# A nanobody at the helix and loops of muconolactone delta-isomerase

A phenylalanine near the start of a helix is the only aromatic residue in the site examined here, on muconolactone delta-isomerase from Bacteroidota. Aliphatic and polar residues from the helix, nearby strands and loops surround it. The binder is a nanobody (VHH). All structures and effects on binding are computed, and none has been tested by experiment.

Target sequence, possibly a single domain of the enzyme: MKIKHLQFSILFVILLFSNTIFSQSNSNKMEQSGTPKAENRIQAILTLDMENIPSNFQEIIKHEQEVVAKWKAEGILESLFLRQTKNGAVLIFKGVDEEKVKELMVTLPLYKLKKSVEYFSLIKQF

Starting nanobody: QVQLQESGGGLVQAGGSLRLSCAASGNVSSINIIGWYRQAPGKEREFVAAIILGVMRAYADSVKGRFTISRDNAKNTVYLQMNSLKPEDTAVYYCASNNGEYWGQGTQVTVSS

A model of the two together, with the target as the first chain:
């Protein structure tokens, strides 16, 4: 009973968030082409291989910062997190679809050190 | 523009531990990479470990699992915790920033058998 009661409570919270996502998806069906809904986000999770740091790494970081600053100024990069447990970053994009995000990510100077990149389509709740 | 000061070196028995410190001062906001190199007598200086952008960490294969690099951002200090030390770890350890643009004076680590 206690284990099932705990699992039920966790599932209940998840279902409440799912209802919000479902409702928004139905109301915005006609806006999917080219201009994602305001609540839509694309999360990119970048993992870097830092085994062999190139000798010009400081210049690579400078260029990386310039690219990220441009995306922030254009309003398409909402958040950037540096990962604490693995080398890399988490980027949250707004106002662009997953295909565009993949094109943008390839232009990052650090992308040539990519070990992996994962993309998740998200609906922002708050 | 950047000054680096190492400390914490010394003599230790094999299997023992030491913690090195590197205090950074001056234009510390310009530091994107900071870490450790070492040089044994008659050998080339080799990479040991670094912190990139205050968070990302890189290690030479020879020290992975034994050495841990960390940073105290409030003190502008980087630490190298060296565990399970071996005689082959005997070297002068140098703190370096921005891929060797700035160097400390070095601290001697001697690991006896």
């Amino acid at each position: 009973m206690k284990i099932k009661h705990l699992q039920f409570s966790i599932l209940f919270v998840i279902l409440l968030f799912s209802n919000t996502i479902f409702s928004q998806s139905n109301s915005n069906k006609m806006e999917q082409s080219g201009t994602p809904k305001a609540e839509n986000r694309i999360q990119a999770i970048l993992t870097l291989d830092m085994e062999n740091i190139p000798s010009n790494f400081q210049e690579i970081i400078k260029h990386e910062q310039e690219v990220v600053a441009k995306w922030k100024a254009e309003g398409i990069l909402e958040s950037l997190f540096l990962r604490q447990t693995k080398n890399g970053a988490v980027l949250i994009f707004k106002g662009v679809d997953e295909e565009k995000v993949k094109e943008l990510m390839v232009t990052l100077p650090l992308y040539k050190l990519k070990k992996s990149v994962e993309y998740f389509s998200l609906i922002k709740q708050f | 523009q950047v000054q680096l000061q190492e400390s914490g070196g010394g003599l230790v028995q094999a299997g023992g531990s030491l913690r090195l410190s590197c205090a950074a001062s001056g234009n510390v906001s310009s530091i994107n990479i900071i870490g450790w190199y070492r040089q044994a007598p008659g050998k080339e200086r080799e990479f040991v470990a670094a912190i990139i952008l205050g968070v990302m960490r890189a290690y030479a294969d020879s020290v992975k699992g034994r050495f841990t690099i960390s940073r105290d951002n409030a003190k502008n200090t980087v630490y190298l915790q060296m565990n399970s030390l071996k005689p082959e770890d005997t070297a002068v350890y140098y703190c370096a920033s921005n891929n060797g643009e700035y160097w400390g004076q070095g601290t001697q680590v001697t690991v006896s058998s």

Residues are numbered sequentially along each chain, without an antibody numbering scheme. Every substitution is in the binder, and each trial is compared with the parent sequence, the best design up to that point. The starting nanobody has no reliably modeled position on the target.

## The binder's CDR loops

The first trial makes Ser30Gln in CDR1, where the serine has no assignable contacts. Predicted affinity is essentially unchanged, and the parent sequence stays. The glutamine finds no lasting partner on the target, so its extra reach apparently goes unused.

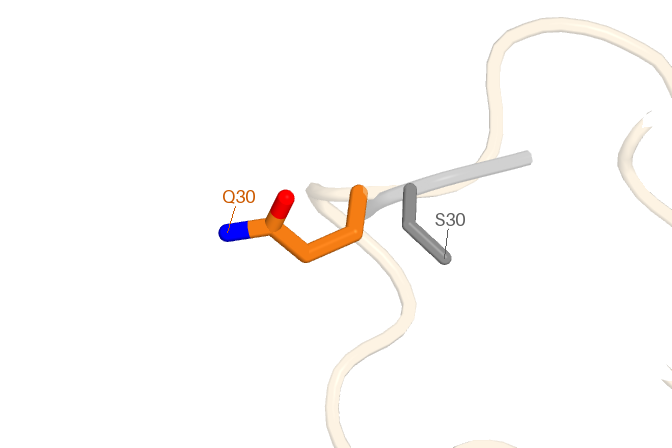
Ser30Gln, with no target residue near enough to draw; close-ups show the old side chain in gray, the new one in orange and target residues in blue. The close-ups each come from a single predicted structure, whose polar contacts are dashed; a bond that most other predictions lack is treated as absent in the text.

Arg57Ile/Asn99Tyr replaces a charged residue in CDR2 and a small amide in CDR3, neither with known partners. Computed binding goes down. The pose remains uncertain, so no contact explains the loss, and the pair is dropped.

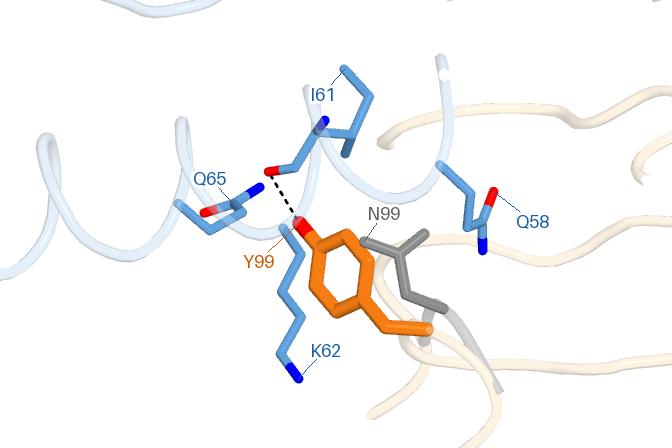
Asn99Tyr near target Gln58, Ile61, Lys62 and Gln65, with the old binder laid onto the new pose.

Asn32Lys/Met56Tyr alters CDR1 and CDR2, again at residues without established contacts. Predicted affinity falls, and the starting sequence remains the parent. This variant also lacks a dependable placement, leaving the cause open.

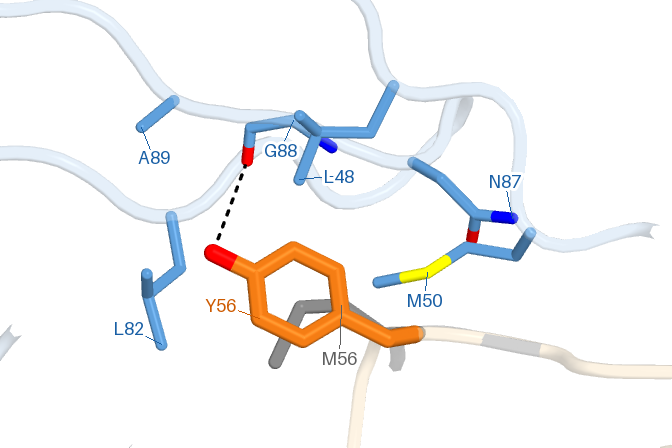
Met56Tyr near target Leu48, Met50, Leu82 and Asn87, with the old binder laid onto the new pose.

## The target's Met50 loop and the start of the helix

Ala58Ser adds a hydroxyl to a CDR2 residue whose surroundings are undefined. Computed binding goes up sharply, and the variant becomes the parent sequence. A pose now emerges in which binder Ser58 rests against target Met50 and hydrogen-bonds to its backbone. Serine offers a polar group with very little added bulk, which may help settle CDR2 against this loop.

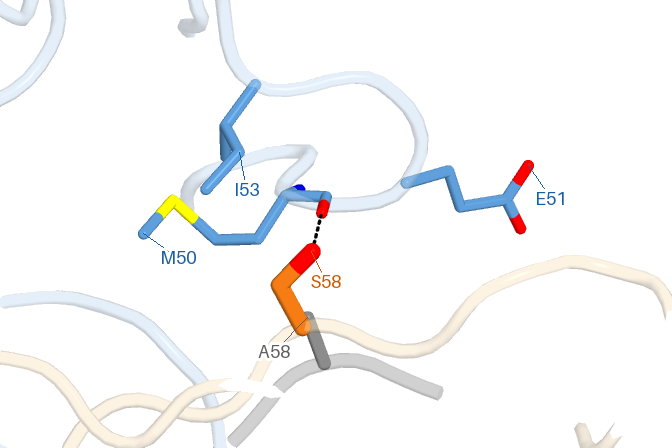
Ala58Ser beside target Met50, Glu51 and Ile53.

The next trial is Ser30Thr/Asn99Gln. Binder Ser30 only grazes target Gln58, while binder Asn99 hydrogen-bonds to the backbone of target Ser55. Predicted affinity rises, and both substitutions are carried forward. Binder Thr30 has no persistent contact, but Gln99 hydrogen-bonds to the backbone of target Pro54, Phe57 and Gln58 and packs against target Ser55 and Phe57. The first turn of a helix leaves backbone groups unpaired, and the longer amide plausibly reaches them better. The contacts point to the glutamine, although this trial cannot divide the credit.

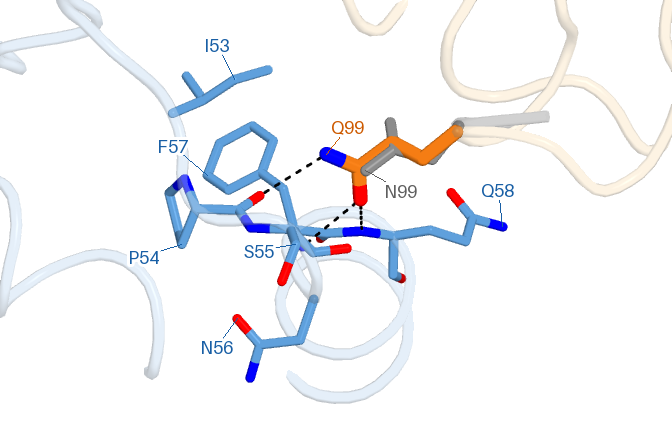
Asn99Gln beside the target stretch from Ile53 to Gln58.

## CDR2 at the target's Leu82 strand

Leu53Arg puts a charge where the binder's leucine lies against target Leu82. Computed binding holds about level, and the parent sequence keeps its leucine. The arginine packs on the same target residue. Its aliphatic stem can probably stand in for leucine while the charged tip stays in water.

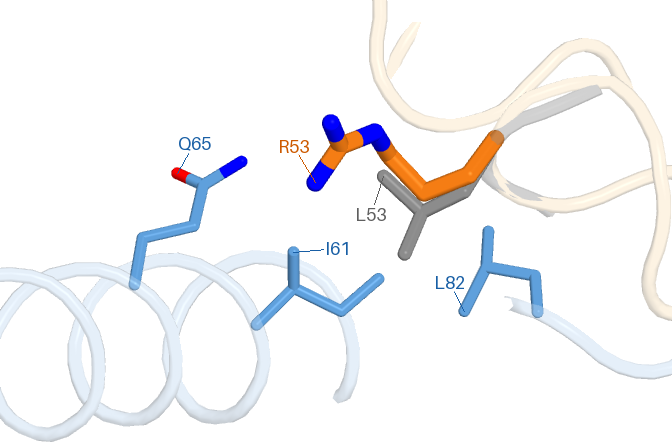
Leu53Arg with target Ile61, Gln65 and Leu82.

Val55Arg introduces the same side chain at another binder residue that touches target Leu82. Here predicted affinity falls steeply, and the substitution is discarded. The arginine still meets Leu82, but contacts change elsewhere. Binder Ile52, Leu53 and Met56 pick up target Ile53, Ile61 and Leu48, respectively. Meanwhile binder Asn32 loses its hydrogen bond to target Gln65, and binder Ile33 leaves target Gln58 and Ile61. The larger residue seems to shift the nanobody at the expense of CDR1's hold on the helix.

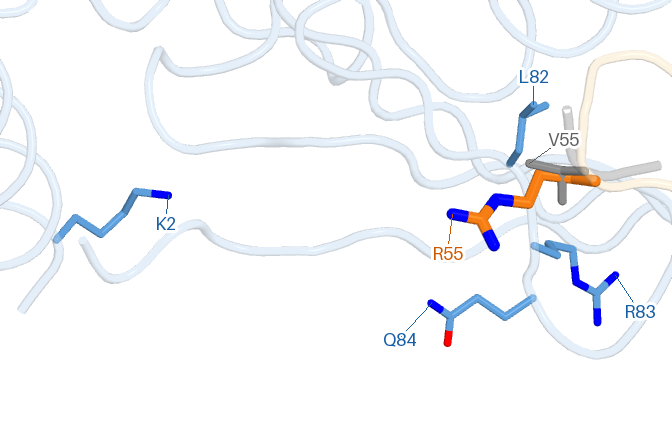
Val55Arg with target Lys2, Leu82, Arg83 and Gln84.

Leu53Phe/Ser58Tyr brings in two aromatic rings. In the parent sequence, Leu53 contacts target Leu82, and Ser58 packs on target Met50 and Ile53 while bonding to the Met50 backbone. The result is a large fall in predicted affinity, so neither ring is kept. Binder Phe53 reaches target Ile61 as well as Leu82, whereas Tyr58 retains only target Ile53. Losing the Met50 contacts is a plausible cost, though either substitution could contribute.

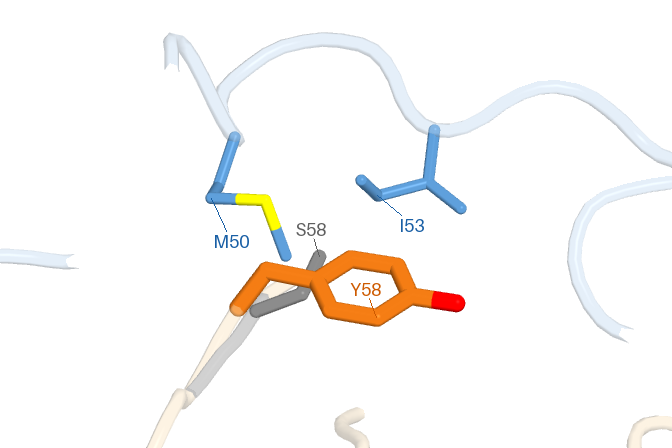
Ser58Tyr near target Met50 and Ile53, with the old binder laid onto the new pose.

## The flanking loops and target Gln58

Ser58Thr/Asn98Tyr adds a methyl group to the binder serine at target Met50 and Ile53, and replaces the CDR3 asparagine that leans on target Gln58. Computed binding goes down a long way, and the parent sequence stands. The model can no longer place the nanobody with confidence. Both residues grow, so crowding is possible at either position.

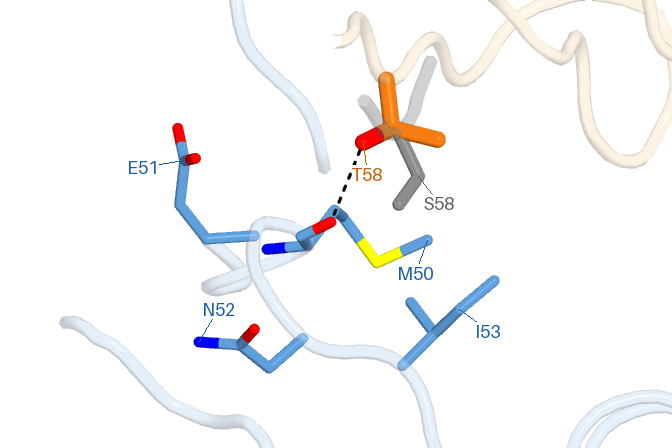
Ser58Thr with target Met50, Glu51, Asn52 and Ile53.

In Arg57Gly/Asn98Asp, the binder arginine being replaced hydrogen-bonds through its backbone to target Asn87, and the asparagine again is the one against target Gln58. Predicted affinity falls heavily, and the pair is set aside. No reliable pose remains. Glycine might loosen the CDR2 backbone, or aspartate might carry a charge into an unsuitable spot, but the trial cannot distinguish these possibilities.

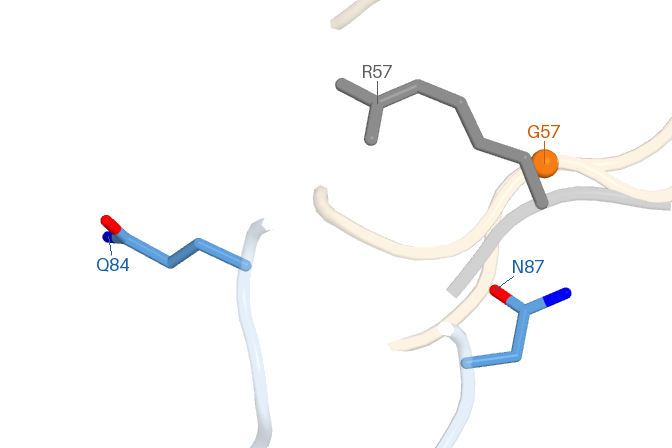
Arg57Gly near target Gln84 and Asn87, with the variant laid onto the earlier design's pose.

## The helix face and the neighboring strand

Leu53Ser shortens the binder side chain that covers target Leu82. Computed binding goes down, and leucine stays. The serine hardly reaches Leu82, and binder Ile33 loses its contact with target Ile61. Taken with the tolerated arginine, this suggests that position 53 needs enough hydrocarbon length to span the gap.

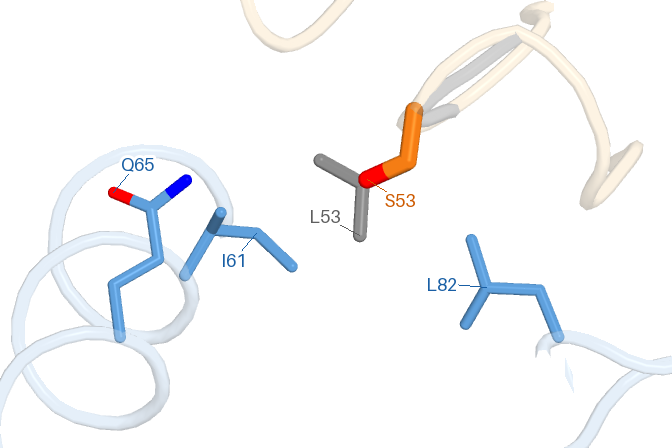
Leu53Ser with target Ile61, Gln65 and Leu82.

Asn32Gln/Ile33Thr changes the CDR1 pair facing the helix. Binder Asn32 hydrogen-bonds to target Gln58 and Gln65 and packs on Gln58 and Ile61, while binder Ile33 lies across target Phe57, Gln58 and Ile61. Predicted affinity falls, and the parent sequence is retained. The new glutamine keeps the packing but not the hydrogen bonds, and the threonine touches only target Phe57. Elsewhere, binder Gln99 loses its hold on target Phe57 and binder Ser58 leaves target Ile53, while binder Ile52 and Leu53 gain target Ile53 and Ile61, respectively. A misplaced amide and a smaller hydrophobic surface could each account for the loss.

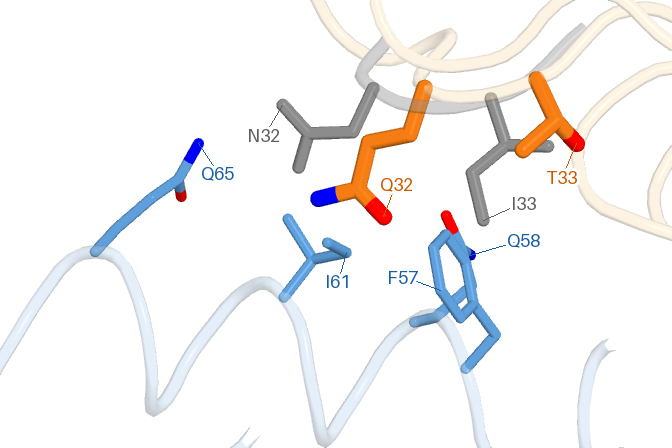
Asn32Gln/Ile33Thr against target Phe57, Gln58, Ile61 and Gln65.

Ile33Ser/Val55Asn makes polar residues of the binder isoleucine on target Phe57, Gln58 and Ile61 and the binder valine on target Leu82. Computed binding goes down drastically, and the variant is abandoned. Its placement becomes uncertain. Removing nonpolar surface at the helix and strand together is a likely cause, with the share of each unknown.

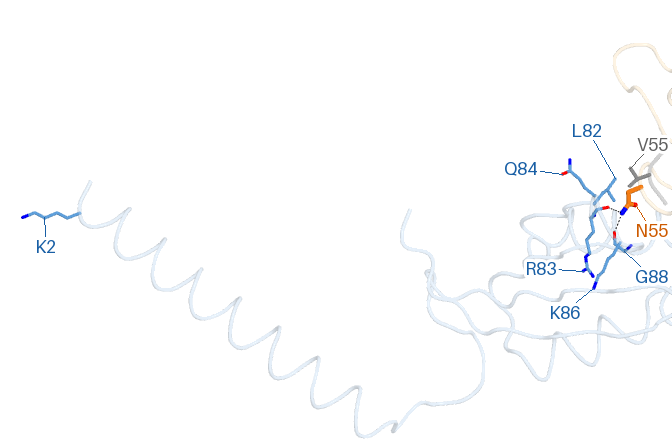
Val55Asn with target residues including Leu82, Arg83, Gln84 and Gly88.

Val55Phe enlarges the binder residue on target Leu82 while keeping it hydrophobic. Predicted affinity falls, so valine remains. The ring still packs on Leu82, binder Ile52 gains target Ile53, and binder Leu53 gains target Phe57 and Ile61. However, binder Asn32 loses target Ile61 and its hydrogen bond to Gln65, and binder Ile33 loses target Gln58. The resemblance to Val55Arg suggests that bulk at this position displaces CDR1, whether or not it carries a charge.

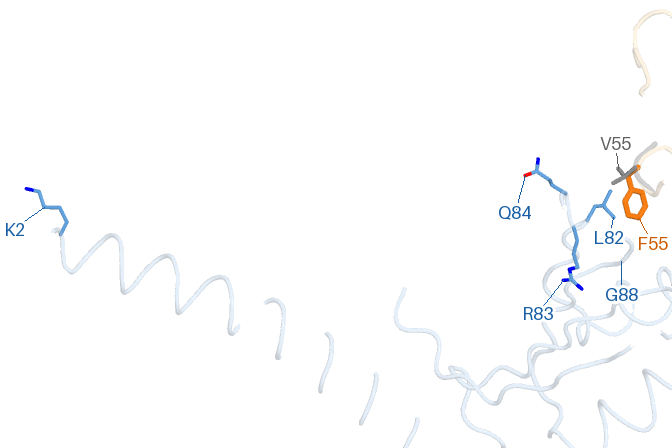
Val55Phe with target residues including Leu82, Arg83, Gln84 and Gly88.

## CDR2 at target Met50 and Asn87

Ser58Ala restores the binder's original residue, removing the serine that bonds to the target Met50 backbone and packs on Met50 and Ile53. Computed binding barely moves, and serine stays in the parent sequence. The alanine touches only target Ile53. The hydroxyl that mattered so much earlier thus appears dispensable now, perhaps because the intervening Ser30Thr/Asn99Gln holds the pose without it. The value of a substitution can depend on the rest of the interface.

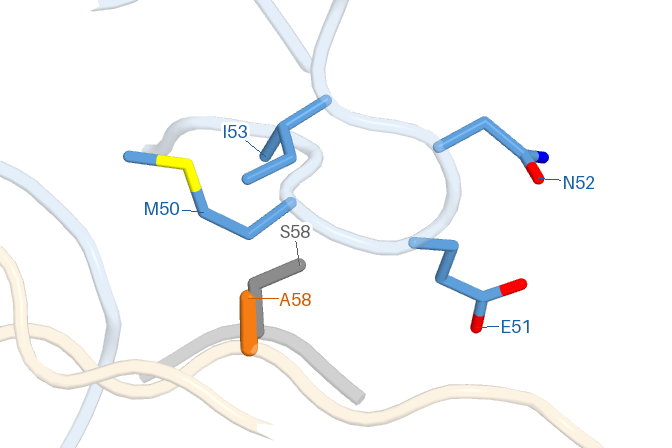
Ser58Ala beside target Met50, Glu51, Asn52 and Ile53.

Ser58Trp puts the largest side chain in place of the same binder serine at target Met50 and Ile53. Predicted affinity falls by a wide margin, and the tryptophan is not kept. It preserves a hydrogen bond to the Met50 backbone and spreads over target Met50, Glu51, Asn52 and Ile53. Yet binder Met56 loses target Met50, and binder Ile33 loses target Phe57. Since alanine is tolerated, small size probably matters more here than the hydrogen bond, with the ring making its contacts at the cost of others.

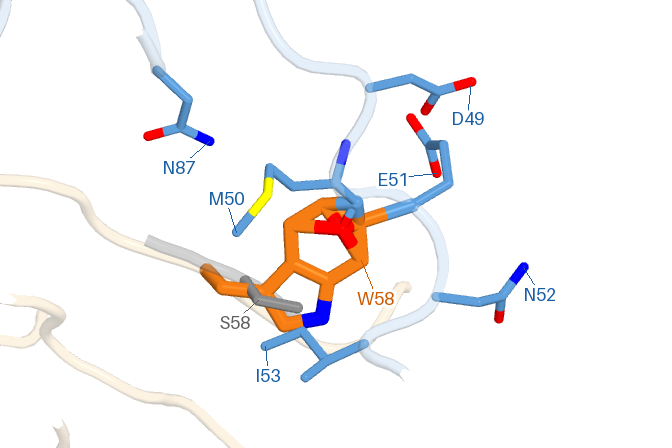
Ser58Trp with the target stretch from Asp49 to Ile53 and target Asn87.

Arg57Lys exchanges one positive side chain for another at the binder residue whose backbone bonds to target Asn87. Computed binding goes up, and this variant becomes the parent sequence. Lysine makes the same backbone hydrogen bond and adds no new partner, so the contacts do not explain the gain.

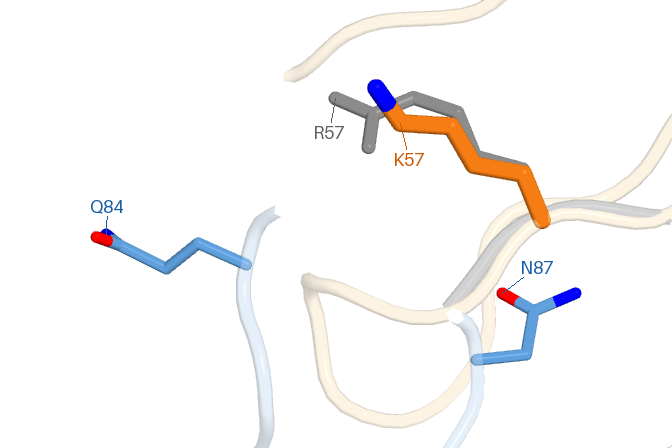
Arg57Lys near target Gln84 and Asn87.

## Around target Phe57

Ile52Thr/Leu53Ile alters adjacent CDR2 residues. Binder Ile52 packs on target Phe57 and Ile61, and binder Leu53 on target Leu82. A large fall in predicted affinity follows, and the parent sequence is unchanged. The variant has no trustworthy pose. Threonine may cover the hydrophobic helix face poorly, or isoleucine's branching near the backbone may not suit position 53.

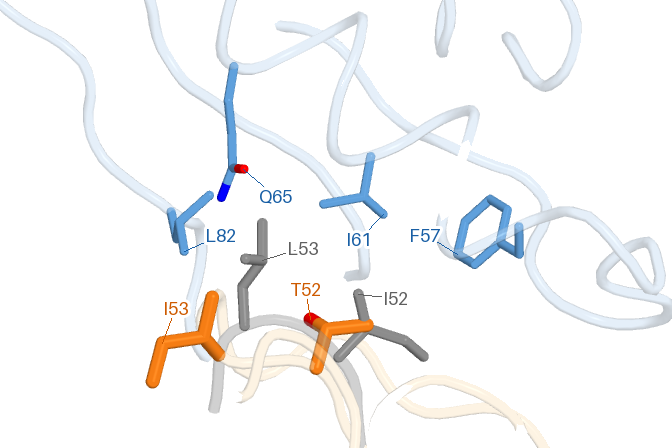
Ile52Thr/Leu53Ile near target Phe57, Ile61, Gln65 and Leu82, with the variant laid onto the earlier design's pose.

Gln99Gly removes the binder side chain that bonds to the backbone of target Pro54, Phe57 and Gln58 and packs on target Ser55 and Phe57. Computed binding goes down, and glutamine is retained. Glycine makes no stable contact with the target. This single substitution supports a real role for the glutamine in the model, although glycine's flexibility may add to the loss.

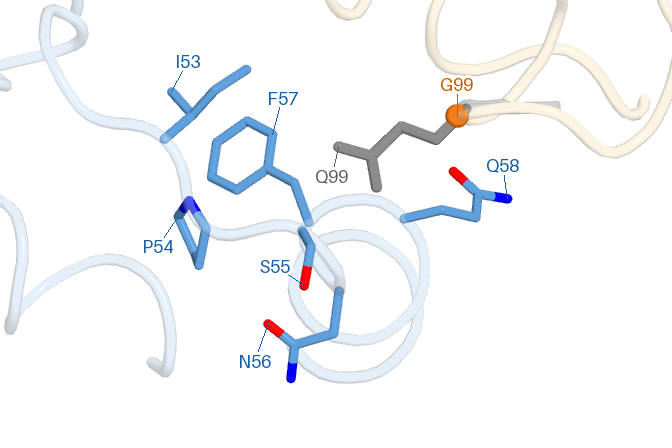
Gln99Gly beside the target stretch from Ile53 to Gln58.

## What the target wants from a binder

The best design overall carries Ser30Thr/Arg57Lys/Ala58Ser/Asn99Gln. Its predicted affinity is far above that of the starting nanobody, and its interface is modeled with confidence.

Final sequence: QVQLQESGGGLVQAGGSLRLSCAASGNVSTINIIGWYRQAPGKEREFVAAIILGVMKSYADSVKGRFTISRDNAKNTVYLQMNSLKPEDTAVYYCASNQGEYWGQGTQVTVSS

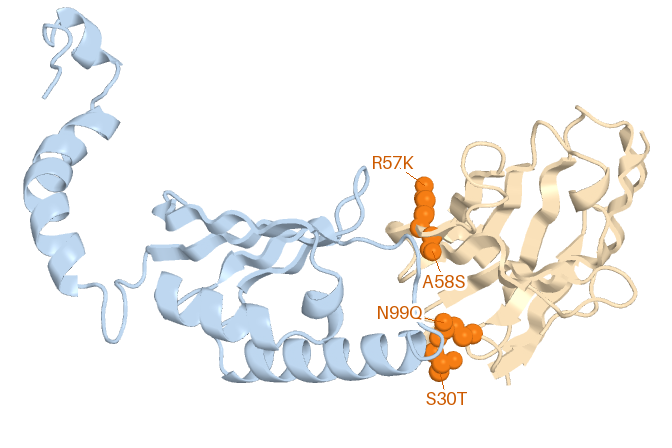
The whole final complex, with the target in pale blue, the binder in pale orange and side chains that differ from the start as orange spheres.

On the helix, the predictions favor hydrophobic packing bordered by amides. Binder Ile33 and Ile52 cover target Phe57, with Ile52 also reaching target Ile61. Binder Asn32 bonds to target Gln58 and Gln65, Asn98 rests on target Gln58, and Gln99 engages the backbone where the helix begins. Of these binder positions, only 99 is tested alone, so the preferences at the others are less certain.

At target Leu82, the predictions favor a compact valine at binder position 55 and a longer aliphatic segment at position 53, where leucine and arginine both serve. Along the loops, binder Met56 packs on target Met50 and Asn87, lysine is preferred to arginine at binder position 57, and position 58 suits a small residue such as serine or alanine. In the binder framework, Lys64 forms a salt bridge with target Glu51, while Asp61 places a like charge nearby; neither is varied in these trials.

The predictions argue against bulky side chains at binder positions 55 and 58, against cutting back position 53 or 99, and, more tentatively, against polar replacements for Ile33 and Ile52. Above all, they favor a CDR2 that fits the strand and loops without pulling CDR1 off the helix.